Minibinder variants against a Hyphomicrobiales response regulatory domain-containing protein

Target sequence: MIARRVLILEDSLIIAMEAEEILHEIGVDTVEIASNLEQAIAAINADRYDFALLDVNLGEAMSFGFARLLMERGIPFGFVSGYSNTQDFPPDMQDVPLLVKPFDEMAMQHFLGKLFDDK

Starting binder sequence: SNILTLRDIERYVEDSHEMFLTFVAEYLKRAKGRGVSDEAAGAYVRIFRGRFEVWLPEQVAKLFAKRERQIRAAAAQ

Backbone model:
């Protein structure tokens, strides 16, 4: 069991539900879905999270500002993106683990291995 | 760059339904492989559908609002 409570920041419900189901099958107890930055901020102020999945592009906003807030609070996280290239990410976020859409259980397990690799 | 058209919104709805049906199909395959009963799997699918049926109209409303903003921005140039 790697984590008990996980936050997903993703504006596509279907993608969020896919991630939620896969995480439950891997053994995560609780998954909270935030569809926008306001919901995500409220979530981390209300509860503790073992890690977060952040879709890079939320439509009219990017998640990098929220990622920086997670860094400040010591919450591990990784990005979700339709692209595997991170050259346009902020320099200090280019090595953050990335889960490329579309993903399956194997991709998620590999991603989680990177996120929680021996630090 | 381009103003969101009514056809773009219609395609978004169609694509969303296709993605949802694919999600359900994949869920049912995994549920069967785990030995989840047909009754239990059906109950989960109804939960997923209920969430989707609330979510999609909200997205459509956002797309119409976005289109309206784009039209006003174009008129202001």
């Amino acid at each position: 069991m790697i984590a008990r409570r996980v936050l997903i920041l993703e504006d596509s419900l279907i993608i969020a539900m896919e991630a939620e189901e896969i995480l439950h099958e891997i053994g995560v107890d609780t998954v909270e879905i935030a569809s926008n930055l306001e919901q995500a901020i409220a979530a981390i102020n209300a509860d503790r999270y073992d890690f977060a999945l952040l879709d890079v592009n939320l439509g009219e906003a990017m998640s990098f500002g929220f990622a920086r807030l997670l860094m400040e609070r010591g919450i591990p996280f990784g990005f979700v993106s339709g692209y595997s290239n991170t050259q346009d990410f902020p320099p200090d976020m280019q090595d953050v683990p990335l889960l490329v859409k579309p993903f399956d259980e194997m991709a998620m397990q590999h991603f989680l291995g990177k996120l929680f690799d021996d630090k | 760059s381009n103003i969101l058209t009514l056809r773009d919104i219609e395609r978004y709805v169609e694509d969303s339904h296709e993605m949802f049906l694919t999600f359900v199909a994949e869920y049912l395959k995994r549920a069967k492989g785990r030995g989840v009963s047909d009754e239990a799997a059906g109950a989960y699918v109804r939960i997923f559908r209920g969430r989707f049926e609330v979510w999609l109209p909200e997205q459509v409303a956002k797309l119409f609002a976005k289109r309206e903003r784009q039209i006003r921005a174009a008129a202001a140039q």

The site on this response regulatory domain-containing protein lay mainly along one helix, where the target's nonpolar L13, I14 and M17 sat beside its acidic E18, E20, E21 and E25. The 77-residue binder faced it with two helices. Every structure and effect described here came from computation, not measurement. All edits were to the binder, each made on the best design so far, called the template.

1. R was changed to K at position 34 in helix 1, where arginine had lain against target E25 and formed a salt bridge with it. The variant was predicted to associate far less readily than the template. No reliable pose emerged. Lysine kept the charge, so arginine's reach or its broad guanidinium group may have mattered.

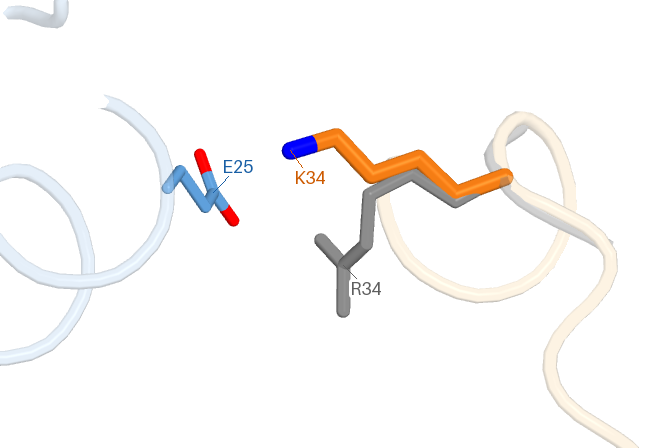
R to K at position 34 near target E25, overlaid on the template's pose, with the old side chain gray, the new one orange and target residues blue. Only one of the repeated predictions is pictured each time, with dashes for its possible hydrogen bonds; the text goes by what most predictions agree on, which may be fewer bonds.

2. This variant combined F to R at position 23 in helix 1 with F to A at position 48 in helix 2. Both rings had touched target M17, and F23 also met target I14 and E18. The computed call on binding was strongly unfavorable, and the binder's placement was uncertain. Uncovering the nonpolar patch was a plausible cause, though neither edit was tested alone.

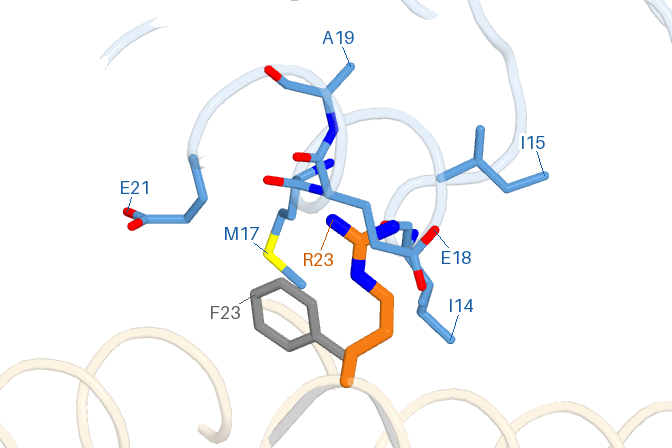
F to R at position 23, overlaid on the template's pose near target I14, M17 and E18.

3. R to L at position 34 replaced a salt-bridge partner of target E25 with a nonpolar side chain. Predicted binding was weaker than the template's. The model settled on no arrangement, possibly because leucine could not pair with the carboxylate.

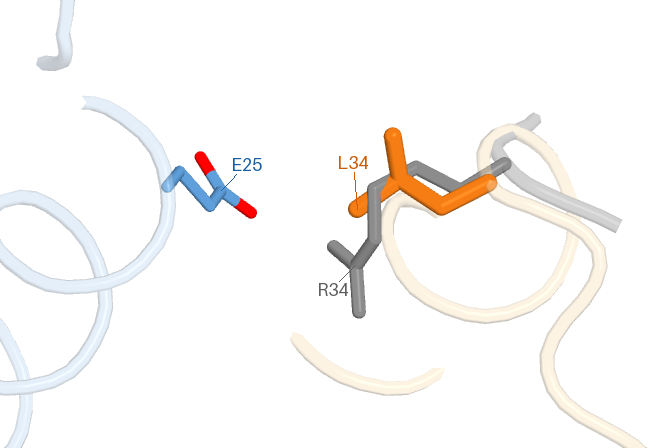
R to L at position 34, with target E25.

4. F to Q at position 48 put an amide where the ring had rested on target M17. The modelled complex formed about as readily, and the template was kept. Glutamine still touched M17, suggesting that its methylene groups could stand in for the ring.

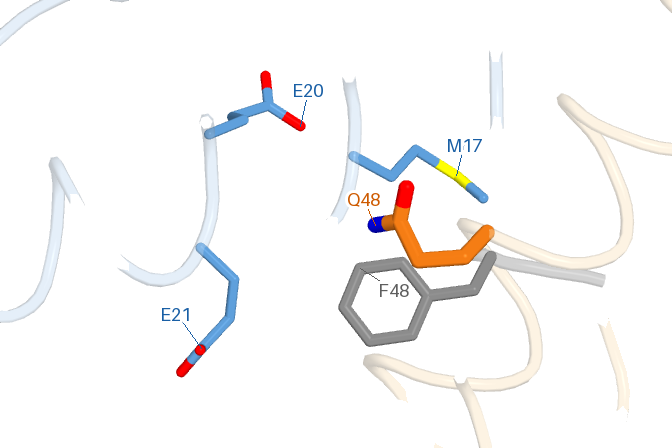
F to Q at position 48, with target M17, E20 and E21.

5. R to Y at position 34 exchanged the arginine paired with target E25 for a phenol. The binder was predicted to be a looser partner, and it had no dependable pose. The missing salt bridge probably contributed, but the contacts did not explain why tyrosine and leucine cost less than lysine.

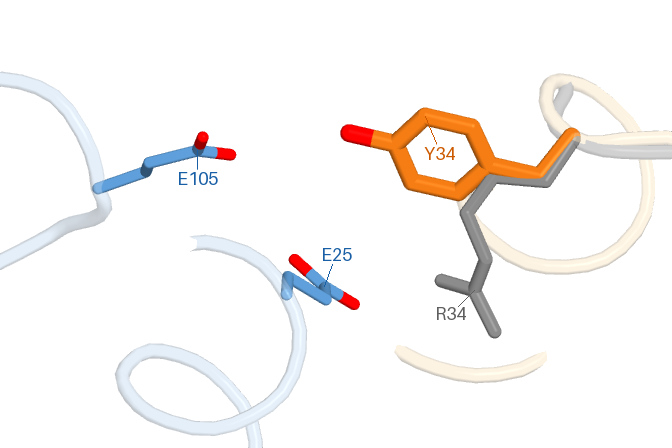
R to Y at position 34, overlaid on the template's pose near target E25 and E105.

6. W to D at position 55 came with F to M at position 64, both in helix 2. W55 had covered target S12 and L13 and hydrogen-bonded to the backbone of target D11, while F64 had no lasting contact. The variant was expected to associate far less readily and could not be placed reliably. Loss of the indole seemed the likelier cause, although the edits were not separated.

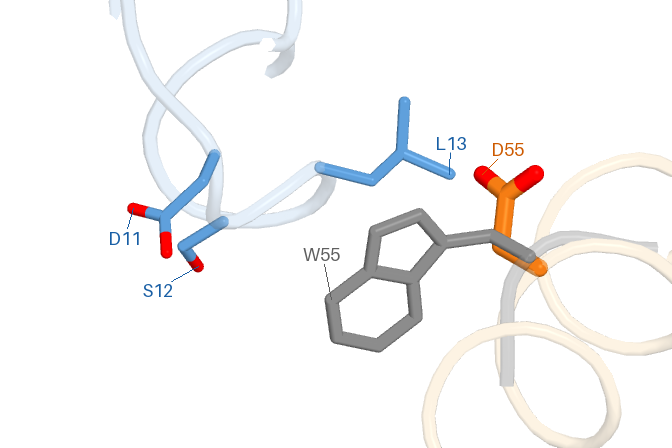
W to D at position 55, overlaid on the template's pose near target D11, S12 and L13.

7. S to L at position 16 in helix 1 enlarged a residue that had only grazed target I14. The prediction for binding was unfavorable. No clear pose resulted, so it remained a guess that leucine was too bulky or too nonpolar here.

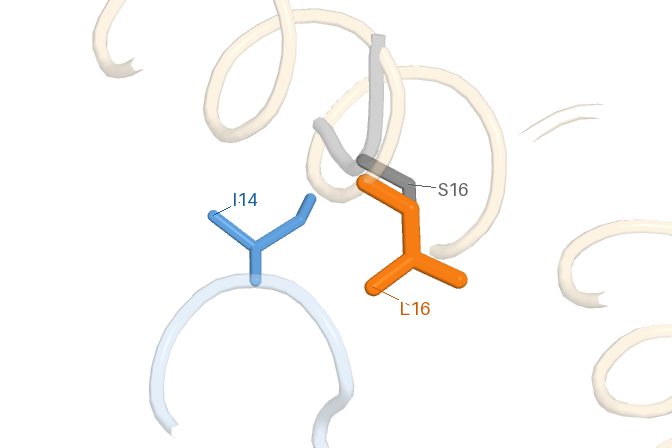
S to L at position 16, overlaid on the template's pose near target I14.

8. F to V at position 52 in helix 2 shortened a side chain that had pressed against target I14. Computed binding was much weaker than the template's, with the docking unresolved. Valine probably fell short of I14, and its beta branch generally suits helices poorly.

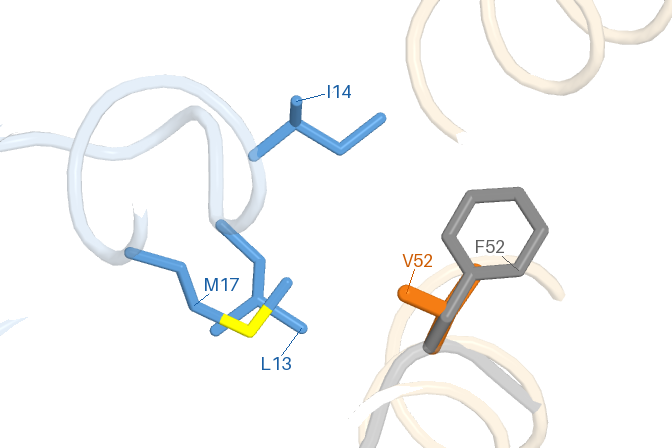
F to V at position 52, overlaid on the template's pose near target L13, I14 and M17.

9. R was changed to I at position 51 in helix 2, where it had lain along target M17 and formed a salt bridge with target E20. The complex was predicted to form far less readily, and its geometry was uncertain. Isoleucine presumably could not replace a residue that offered both a long stem and a charged tip.

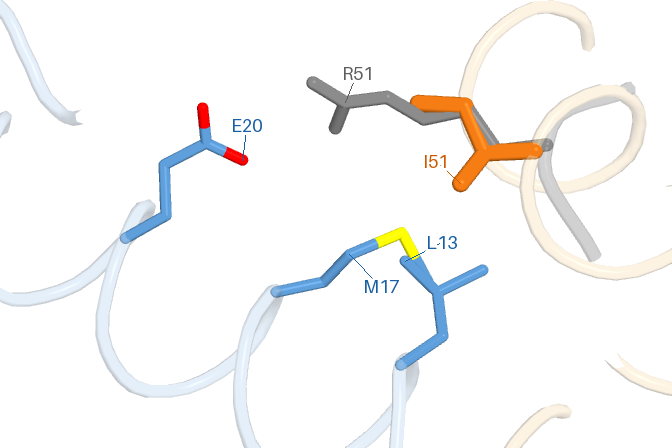
R to I at position 51, overlaid on the template's pose near target L13, M17 and E20.

10. L to A at position 21 was paired with E to N at position 26, both in helix 1 and neither in steady contact with the target. The binder was predicted to be a far tighter partner and became the template. A21 made no stable contact, and N26 just brushed target E18. Binder R30 gained packing against target E25, as did binder R51 against target L13, while binder Y27 left target E21. Removing a negative charge near the acidic helix may have helped, but neither edit could be credited alone.

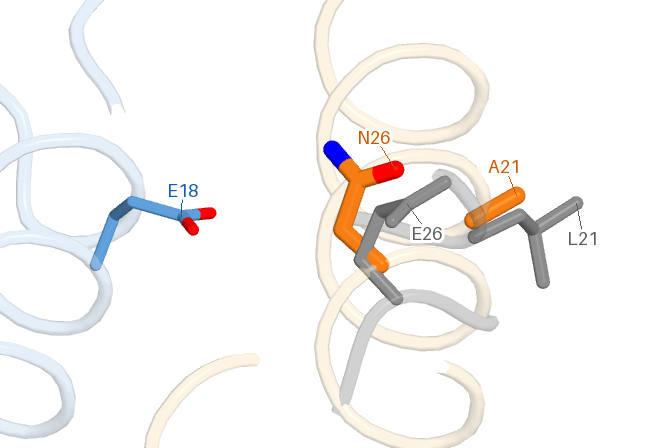
E to N at position 26 and L to A at position 21, with target E18.

11. W to N at position 55 replaced the indole lying over target S12 and L13. The variant was predicted to associate much less readily than the new template. It had no trustworthy pose, probably because a small amide could not cover the same surface.

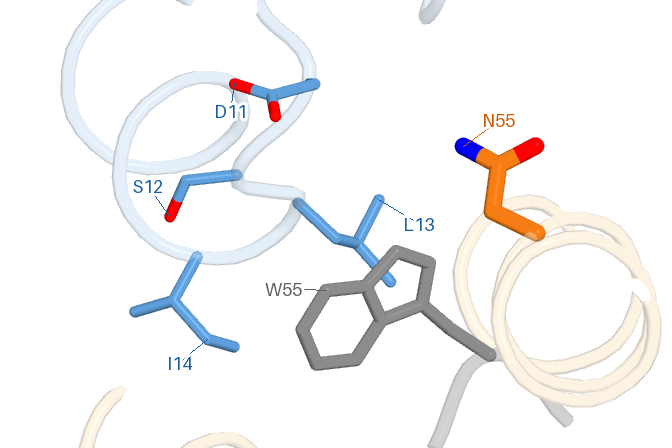
W to N at position 55, with target D11, S12, L13 and I14.

12. R to E at position 30 in helix 1 reversed the charge of a residue that had formed salt bridges with target E18 and E25 and leaned on the latter. The computed effect on binding was strongly unfavorable. The binder took a different pose, in which E30 had no lasting contact. Repulsion from the target's glutamates was the likely reason.

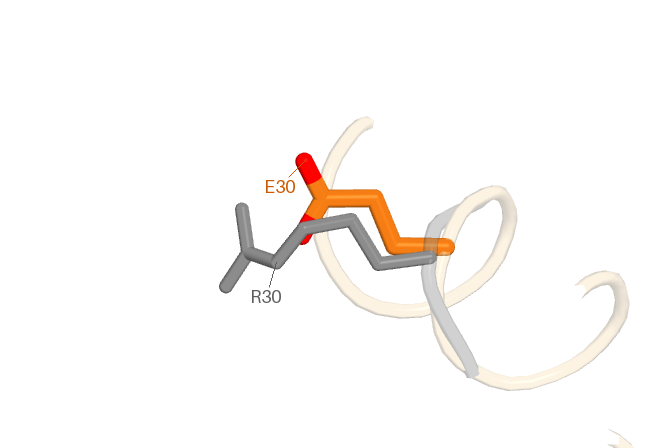
R to E at position 30, with the old binder overlaid on the variant's pose.

13. S to N at position 16 added an amide where serine had skimmed target I14. Predicted binding was stronger than the template's, and the edit was carried forward. N16 sat against I14, suggesting that a modest polar extension filled the gap in a way leucine had not.

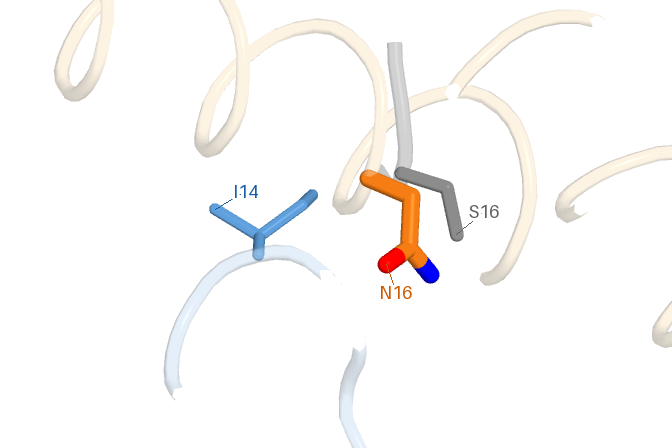
S to N at position 16, with target I14.

14. W to H at position 55 substituted a smaller ring for the one covering target S12 and L13. The modelled complex formed far less readily and had no well-defined arrangement. As with aspartate and asparagine, the indole's broad surface was apparently missed.

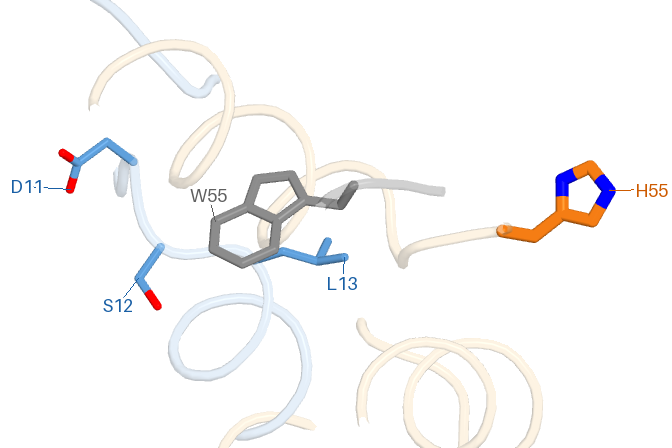
W to H at position 55, overlaid on the template's pose near target D11, S12 and L13.

15. F to W at position 23 enlarged the ring set among target I14, M17 and E18. The binder was expected to be a far looser partner. Of those contacts, W23 kept only E18. Binder N16 lost target I14, and binder R30 lost target E25. Target E21 gained salt bridges from binder R30 and R34 and a contact from binder Y27. The indole probably did not fit and displaced helix 1.

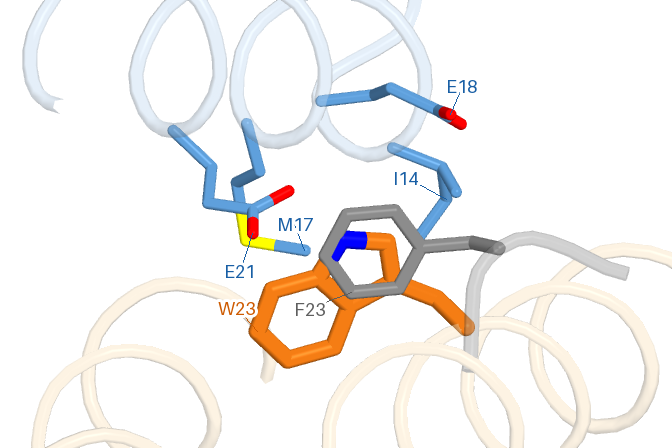
F to W at position 23, with target I14, M17, E18 and E21.

16. M to I at position 19 in helix 1 altered a side chain that had spanned target I14 and I15. The predicted effect on binding was strongly unfavorable. I19 reached only I14, suggesting that methionine's length and flexibility were needed to cover both.

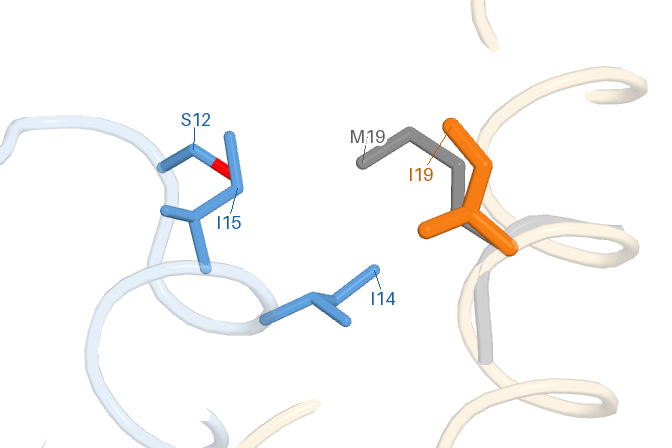
M to I at position 19, with target S12, I14 and I15.

17. Y was changed to K at position 44 in helix 2, where tyrosine had made no persistent contact. Computed binding was stronger than the template's, and the edit was kept. K44 formed a salt bridge with target E21, and binder R30 gained contact with target I22. The added charge likely complemented the acidic face.

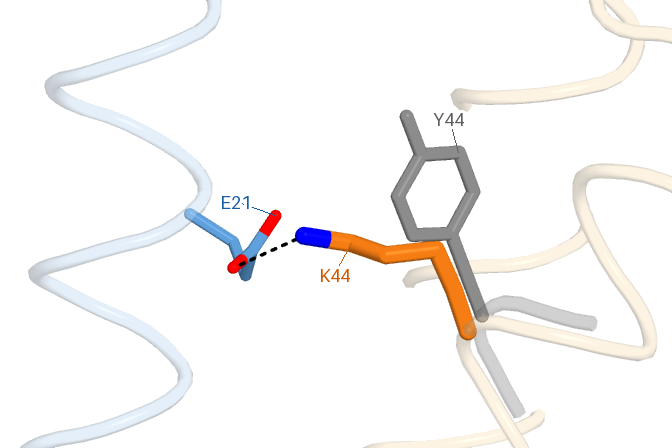
Y to K at position 44, with target E21.

The best design overall was variant 17, which carried N16, A21, N26 and K44. It was predicted to bind far better than the start, and its interface was modelled with confidence.

Final binder sequence: SNILTLRDIERYVEDNHEMFATFVANYLKRAKGRGVSDEAAGAKVRIFRGRFEVWLPEQVAKLFAKRERQIRAAAAQ

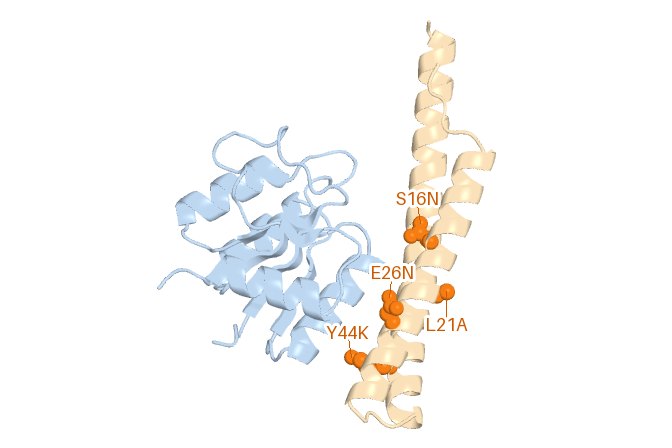
The whole final complex, with the target pale blue, the binder pale orange and side chains that differ from the start as orange spheres.

The predictions favored a binder that closely covered the target's nonpolar L13, I14, I15 and M17. On the binder, that meant a flexible methionine at 19, phenylalanines at 23 and 52, tryptophan at 55 and a modest amide at 16. Binder F20 also lay on this patch but was never varied, and position 48 accepted either phenylalanine or glutamine.

Around that patch, the predictions favored positive charge, with binder R30 and R34 on target E25, binder R51 on target E20 and binder K44 on target E21. Binder A21 and N26 were favored as a pair. The predictions argued against smaller side chains at 52 or 55, tryptophan at 23, leucine at 16, isoleucine at 19 or 51, an acid at 30, and replacing arginine at 34, even with lysine.